Engineer: The target is a bacterial serine/threonine protein kinase: MDELQLQELIRKTNEELRPNLNLESVDPHNPVVINHYPTPWQKVGTGNYAAVFSHPEYEKVVVKIYAPGRDGFEEEKEVYERLGKHPAYSQCFYAENNCLILKRLKGITLYDSVNQGLKIPKQVIKDIDDALDYAREQGLFPHDVHGKNVMMWEGRGYVVDVSDFLKLESCSAWKNLKTAYYWLYRPILSPLNLKIPDLLLDGVRSSYRFSRSLLDFERK

The starting binder is a nanobody, numbered sequentially along its chain: QVQLVESGGGLVQTGGSLRLSCAASGRTFRRYNMGWFRQAPGKEREFVSSINGANGLEFYANSVKGRFTISRDNAKNTVYLQMNSLKAEDTAVYYCAARNESLGLLSEESRVDYWGQGTQVTVSS

The predicted pose of the binder on its target:
Amino acid sequence: MDELQLQELIRKTNEELRPNLNLESVDPHNPVVINHYPTPWQKVGTGNYAAVFSHPEYEKVVVKIYAPGRDGFEEEKEVYERLGKHPAYSQCFYAENNCLILKRLKGITLYDSVNQGLKIPKQVIKDIDDALDYAREQGLFPHDVHGKNVMMWEGRGYVVDVSDFLKLESCSAWKNLKTAYYWLYRPILSPLNLKIPDLLLDGVRSSYRFSRSLLDFERK
Amino acid sequence: QVQLVESGGGLVQTGGSLRLSCAASGRTFRRYNMGWFRQAPGKEREFVSSINGANGLEFYANSVKGRFTISRDNAKNTVYLQMNSLKAEDTAVYYCAARNESLGLLSEESRVDYWGQGTQVTVSS
């Protein structure tokens, strides 16, 4: 993306998107609510603190906007400042005024891959492992790295949503996912071509998060 | 305070090349967007080029694209501007600029936090 494209996208964001965007965080444990957003902008996704948009003239990037009154923008900006440029992560081109312009990553989450019965190569797991080691080398603390926050594309692994990488809390989400990959997915589910229903996947994730909250409290 | 010291200016013929350097004092260099502005006699100071601290993205004014190349050496706290195919219209005082922000734009004078003293570049016909 060159300077003129970036400047024009920033202008469009500030003049087209943000004035006509109604974004609320009603419940911090659920994704933000998008009440309105203008054409030709497209919704790419929502998280608990921010929504992600794309513009058809700028398909290689996304615009992430934090909901009013939500923390996390300065932390995510700092994370991208430390990550710099790395093949397993997105790249931040711009971060001001609760808005980030990020390189658009292709692919499918590991959550959706298992749900749909897609094969997940070992290289994907290794790429994500190496990416987390890289983050630690940059002084970050990989956190909340679960199946909806990791992706694959053309046999390679990627880490998305790094906003919590400054949290010092211990998190074993990735360790637990790797254990399930090597002990259950590869020997049993993958050879039998089994799909894992959304309810089961969501239940496992919710139980993990609850258990981690109890462990962190007990470790005071 | 951060001090910026430019060097490498001088007199050169049209079509020639110069390399400007800007040394920054202090230990926060990688957290700064660094860039170059220039001011020709009787004109307003204008953006030439910048390079982001965090990701190394390079930005250029349209008038210098393809002729000028910006780079940085974080180990030496130095930013460079390689100026090739110089034209008479490139004659100006060149200022090193720094913004205490690593993931934003440095294309506007109002965003600059620290300025160098300037170095004269003169391109003769």

None of these binders has been made or tested, so structures and outcomes alike are predictions.

The first design is Phe59→Ala + Leu103→Val + Leu105→Thr. In the binder's CDR2, Phe59 rests on target Glu3 and Leu6. In CDR3, Leu103 touches target Glu81, Cys92 and Ala95, sharing a backbone hydrogen bond with Ala95, while Leu105 meets target Ile10. How would you describe the impact on binding?

Analyst: Strongly negative, most likely. No reliable binding pose emerges, and the start remains the running best. Shrinking these side chains probably removes nonpolar contact, though no single mutation can be blamed.

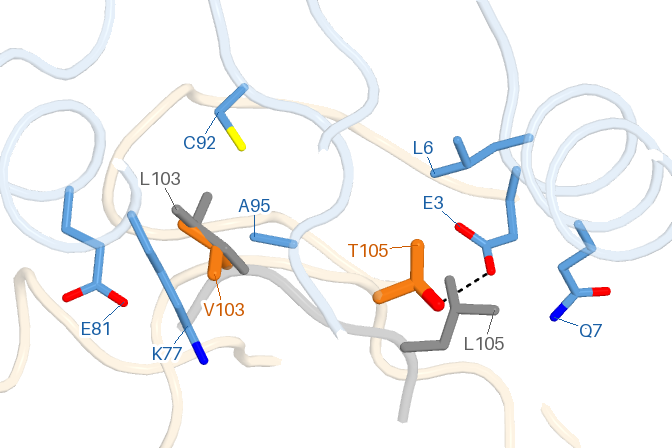
Leu103→Val + Leu105→Thr near target Leu6, Glu81 and Ala95, with old side chains gray, new ones orange and target residues blue. Here and below, any dashes link polar atoms that lie close in one sampled model; only those that persist from model to model count as bonds in the text.

Engineer: Binder Ser102, in CDR3, sits against target Glu81 and hydrogen-bonds to it. Is the Ser102→Lys variant a stronger binder than the running best, or a weaker one?

Analyst: A much weaker one, by prediction, with no dependable pose. A positive charge might seem suited to glutamate, but lysine may be too long for the space serine occupies.

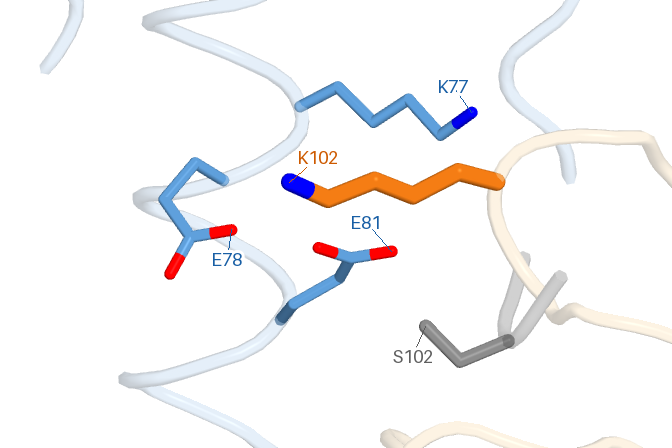
Ser102→Lys laid onto the earlier design's pose, beside target Lys77, Glu78 and Glu81.

Engineer: Binder Leu105 contacts Ile10 on a target helix. How is the thermodynamic favourability of binding affected by Leu105→Phe?

Analyst: It is predicted to go down sharply, and the binder cannot be placed with confidence. Both residues are hydrophobic, so shape is the likely problem: a rigid ring may fit poorly against this helix.

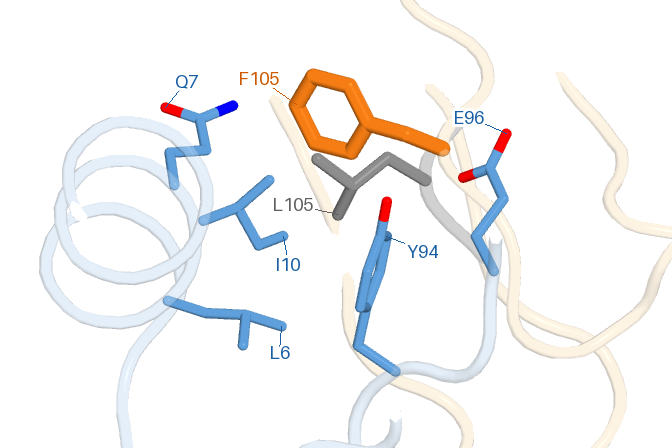
Leu105→Phe with target Leu6, Gln7, Ile10, Tyr94 and Glu96.

Engineer: What's the binding outcome of Leu103→Phe, replacing the leucine that lies against target Glu81, Cys92 and Ala95?

Analyst: A large predicted improvement, and this becomes the running best. The ring keeps those neighbours and adds target Lys77, Tyr80 and Tyr94, although the backbone bond to Ala95 drops out. Binder Leu105 also reaches target Glu3. Phenylalanine probably fills the space between the target's helix and strand more completely.

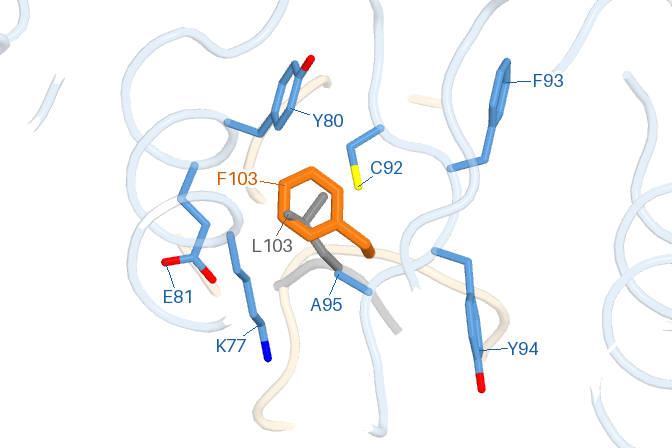
Leu103→Phe among target Lys77, Tyr80, Glu81, Cys92, Tyr94 and Ala95.

Engineer: Binder Asn55, in CDR2, touches target Gly84 and hydrogen-bonds to the backbone of target Cys92. How would you describe the impact of Asn55→Thr?

Analyst: Very negative, most likely. Threonine trades those contacts for target Phe93, and the pose shifts. Binder Phe59, Phe103 and Leu105 gain interactions, but binder Phe47, Ala54 and Leu57 lose their packing. The shorter, branched side chain may be unable to reach the backbone that asparagine holds.

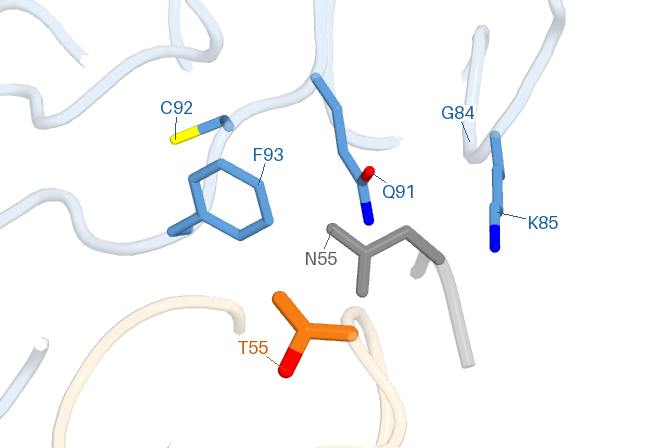
Asn55→Thr near target Gly84, Cys92 and Phe93.

Engineer: Binder Arg31, in CDR1, forms salt bridges with target Glu78 and Glu81, close to the like charge of target Arg82. Binder Ala54 touches Glu81 too, and Asn55 bonds to target Cys92. Is Arg31→Lys + Ala54→Asn + Asn55→Asp stronger or weaker than the running best?

Analyst: Far weaker, the prediction says, with no convincing pose. Lysine may not reproduce arginine's broad reach across the glutamates, asparagine may crowd position 54, and aspartate adds charge near an acidic surface. Their effects cannot be separated here.

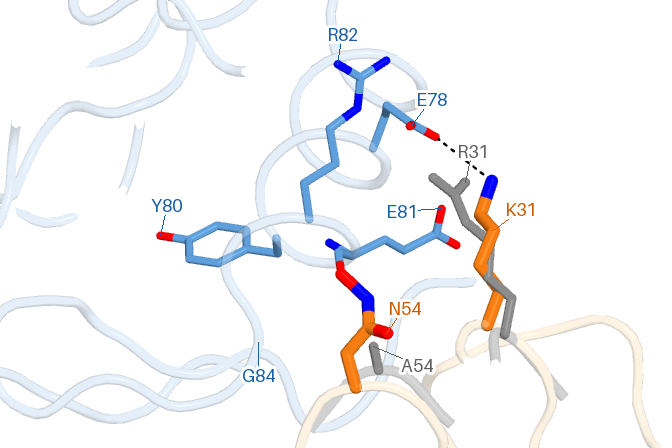
Arg31→Lys + Ala54→Asn beside target Glu78, Glu81 and Arg82.

Engineer: Binder Leu57, in CDR2, leans on Phe93 in the target's strand. How does Leu57→Ile affect the favourability of binding?

Analyst: It goes up in the model, so Ile57 joins Phe103 in the running best. Isoleucine keeps target Phe93 and also touches target Gln91. Branching nearer the backbone may suit this surface better.

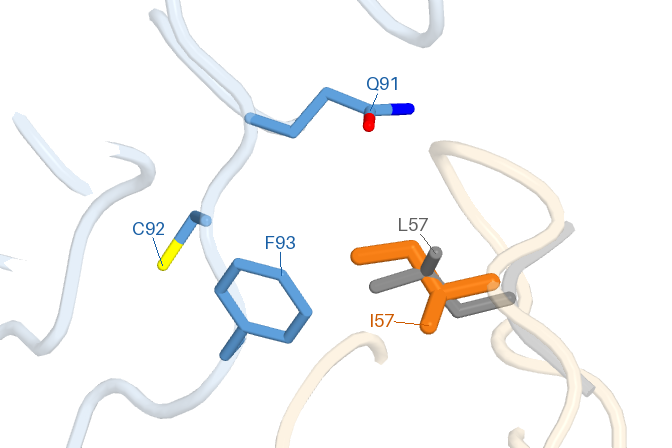
Leu57→Ile with target Gln91, Cys92 and Phe93.

Engineer: What's the binding outcome of Ser102→Asp, replacing the serine that hydrogen-bonds to target Glu81?

Analyst: A large predicted reduction, with no trustworthy pose. Aspartate swaps a hydrogen-bond donor for a negative charge, which the neighbouring glutamate probably repels.

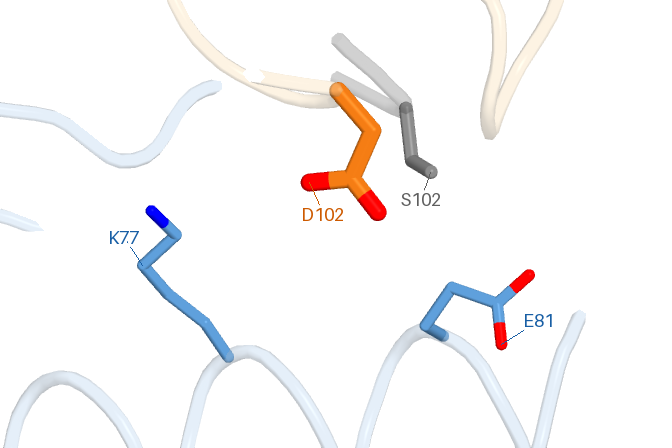
Ser102→Asp beside target Lys77 and Glu81.

Engineer: Binder Asn33, in CDR1, has no lasting target contact, and Asn52, in CDR2, only grazes target Phe93. Binder Gly104, in CDR3, shares a backbone hydrogen bond with that phenylalanine. How would you describe the impact of Asn33→Val + Asn52→Tyr + Gly104→Val?

Analyst: Positive, most likely, and all three are carried forward. Val33 still has no steady partner. Tyr52 lies against target Phe93 and hydrogen-bonds to its backbone, while Val104 exchanges glycine's bond for contact with target Glu96. Binder Phe103 regains the backbone bond to target Ala95, and binder Arg99 loses its salt bridge to Glu96. Fuller coverage of the strand may explain the gain, but the credit belongs to the set.

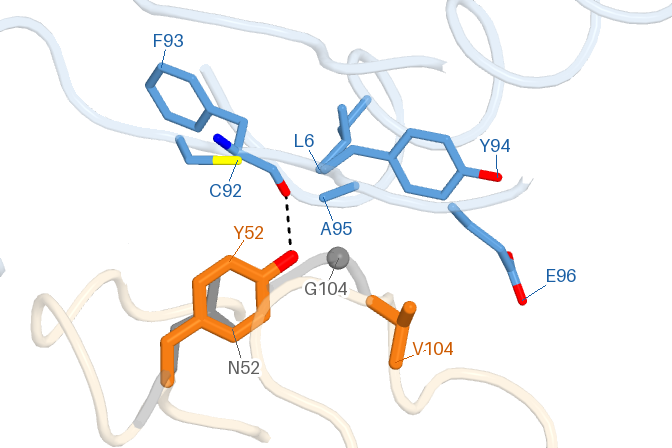
Asn52→Tyr + Gly104→Val along target Phe93, Tyr94, Ala95 and Glu96.

Engineer: Binder Ile57 now rests on target Phe93 alone. Is Ile57→Thr a stronger binder than the running best, or a weaker one?

Analyst: Neither; it is expected to bind about equally, and isoleucine stays. Threonine keeps Phe93 and hydrogen-bonds to target Gln91, while binder Arg99 recovers its salt bridge with target Glu96. Both side chains branch next to the backbone, suggesting that shape matters more than polarity here.

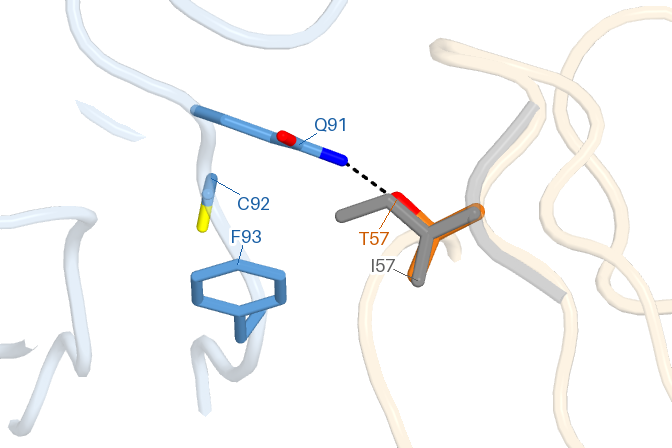
Ile57→Thr with target Gln91, Cys92 and Phe93.

Engineer: Binder Phe103 nestles among target Lys77, Tyr80, Glu81, Cys92, Tyr94 and Ala95. How is the favourability of binding affected by Phe103→Ser?

Analyst: It falls steeply in the prediction, and no clear pose remains. A small polar side chain probably leaves that pocket largely empty.

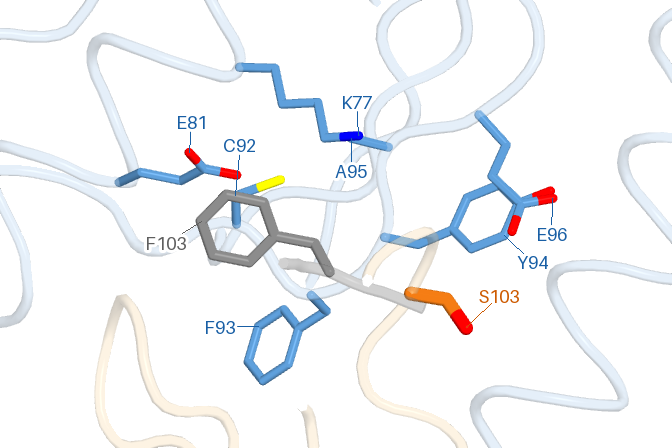
Phe103→Ser near target Lys77, Glu81, Cys92, Tyr94 and Ala95.

Engineer: Besides those contacts, binder Phe103 has its backbone hydrogen bond with target Ala95. What's the binding outcome of Phe103→Gly?

Analyst: A large computed reduction. Glycine retains the backbone bond but loses all the side-chain packing, which suggests that the bond cannot substitute for a filled pocket.

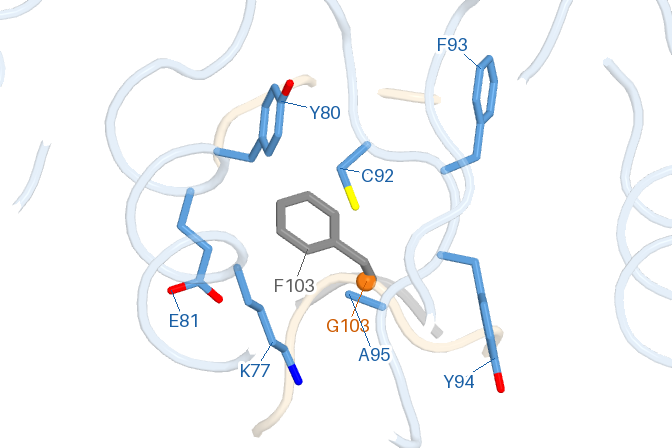
Phe103→Gly among target Tyr80, Glu81, Cys92, Tyr94 and Ala95.

Engineer: How would you describe the impact of Asn55→Pro, at the residue that touches target Gly84 and bonds to the Cys92 backbone?

Analyst: Strongly negative, most likely. Proline makes no lasting target contact. Binder Arg31 and Ala54 lose their packing against target Glu81, and binder Glu101 comes near the like charge of target Glu96. Proline cannot donate a hydrogen bond, and its rigidity may distort the loop.

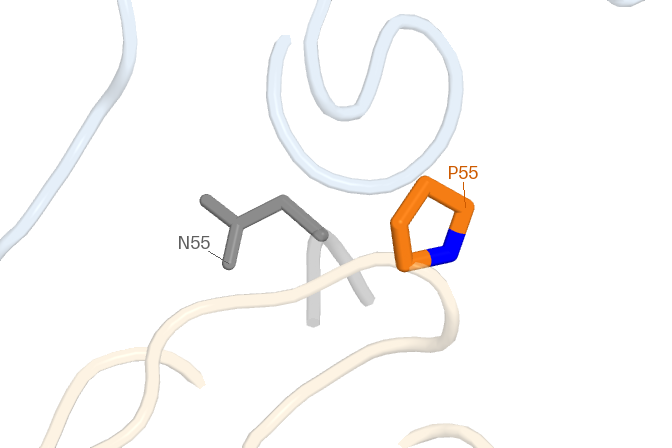
Asn55→Pro with the old binder laid onto the new pose, and no target residue close enough to draw.

Engineer: Asn55→Gly replaces that same partner of target Gly84 and Cys92. Is it stronger or weaker than the running best?

Analyst: Weaker, as modelled. Glycine loses both contacts, though its backbone bonds to target Gln91, which binder Ile57 also touches. Binder Arg31 is no longer near target Arg82, but binder Phe59 and Lys65 lose their hold on target Asp2. The new contacts apparently do not make up for those lost.

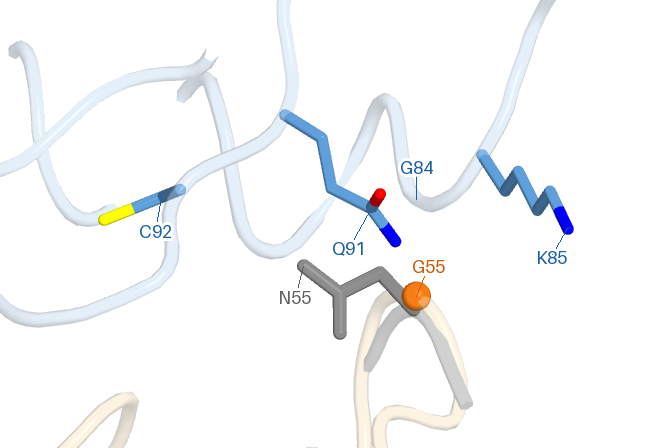
Asn55→Gly near target Gly84, Lys85, Gln91 and Cys92.

Engineer: Binder Tyr52 bonds to the backbone of target Phe93, Asn55 to that of target Cys92, and binder Arg99 only brushes target Glu96. How does Tyr52→Phe + Asn55→Lys + Arg99→Tyr affect the favourability of binding?

Analyst: It is expected to drop greatly, and the binder finds no reliable placement. Losing both hydrogen bonds is a plausible cause, but no mutation is isolated.

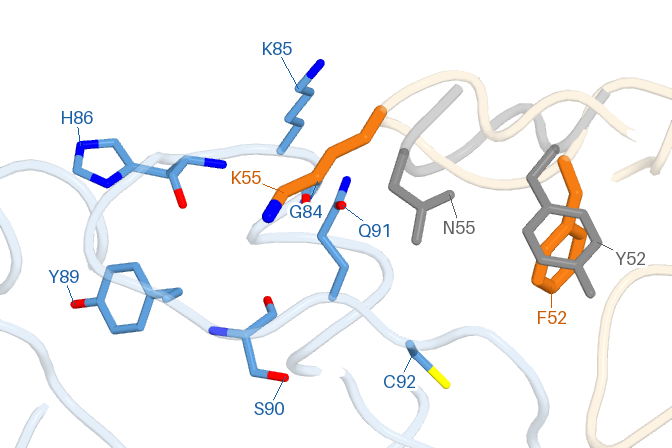
Tyr52→Phe + Asn55→Lys laid onto the earlier design's pose, near target Gly84, Lys85, Gln91 and Cys92.

Engineer: Binder Tyr52 holds target Phe93, Phe59 covers target Asp2, Glu3 and Leu6, and Leu105 meets target Leu6, Gln7 and Ile10. What's the binding outcome of Tyr52→Phe + Phe59→Tyr + Leu105→Trp?

Analyst: A large predicted reduction. Phe52 keeps the packing without the hydrogen bond, Tyr59 loses Asp2, and Trp105 exchanges Ile10 for Glu3. Binder Phe47, in the framework, loses target Glu3. The result fits the earlier trouble with a ring at 105, though any of the three could contribute.

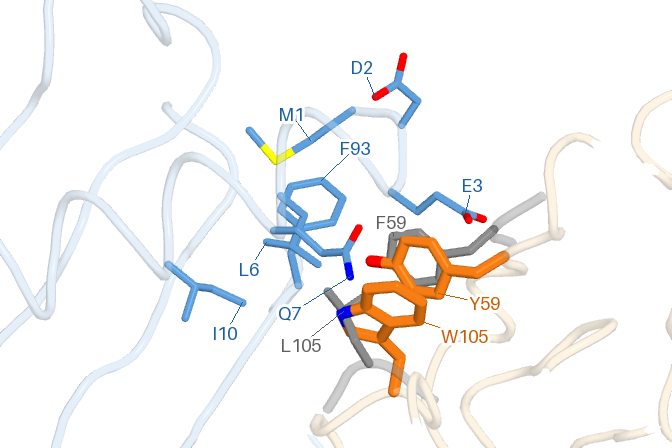
Phe59→Tyr + Leu105→Trp beside target Asp2, Glu3, Leu6, Gln7 and Ile10.

Engineer: How would you describe the impact of Asn55→Asp alone, where asparagine contacts target Gly84 and Cys92?

Analyst: Negative, most likely. Aspartate keeps both contacts and adds a backbone bond to target Gln91, while binder Arg30 bonds to the backbone of target Glu81. The contacts don't explain the loss; partly burying a charge may be costly.

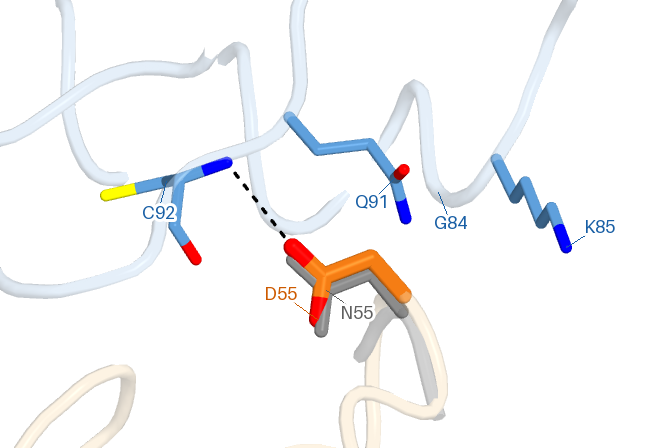
Asn55→Asp near target Gly84, Lys85, Gln91 and Cys92.

Engineer: Which design is best overall?

Analyst: The one carrying Asn33→Val + Asn52→Tyr + Leu57→Ile + Leu103→Phe + Gly104→Val. It is predicted to bind far better than the start, with a confidently modelled interface: QVQLVESGGGLVQTGGSLRLSCAASGRTFRRYVMGWFRQAPGKEREFVSSIYGANGIEFYANSVKGRFTISRDNAKNTVYLQMNSLKAEDTAVYYCAARNESFVLLSEESRVDYWGQGTQVTVSS

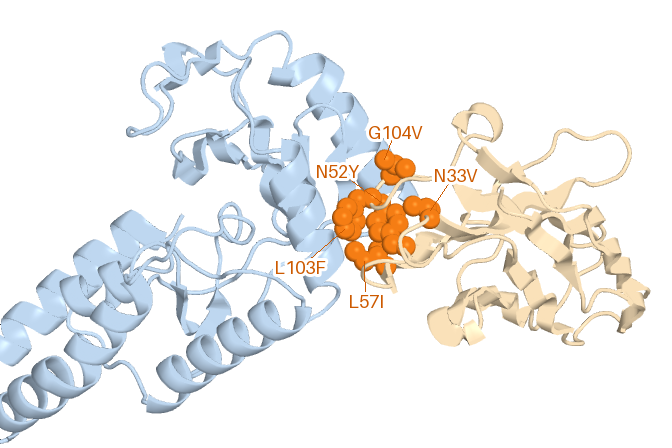
The whole final complex, with the target pale blue, the binder pale orange and side chains that differ from the start as orange spheres.

Engineer: What does this target want from a binder?

Analyst: The predictions favour a large hydrophobic ring at binder position 103, between the target helix bearing Lys77 to Glu81 and the stretch from Cys92 to Ala95. Beside it, they favour the small, neutral Ser102 facing target Glu81. In CDR2, Asn55 holds the target's backbone and beats every replacement tried, while position 57 suits a branched isoleucine or threonine against target Phe93. Binder Tyr52 and Val104 cover the strand, though their benefit appears only as a set with Val33.

Binder Phe59 and an aliphatic Leu105 cover the target's first helix. Salt bridges link binder Arg31 to target Glu78 and Glu81, binder Lys65 to Asp2, binder Glu101 to Lys77 and binder Arg111 to Glu96, though their individual worth is unknown. The predictions argue against shrinking 103, putting either charge at 102, placing an aromatic ring at 105 or replacing Asn55.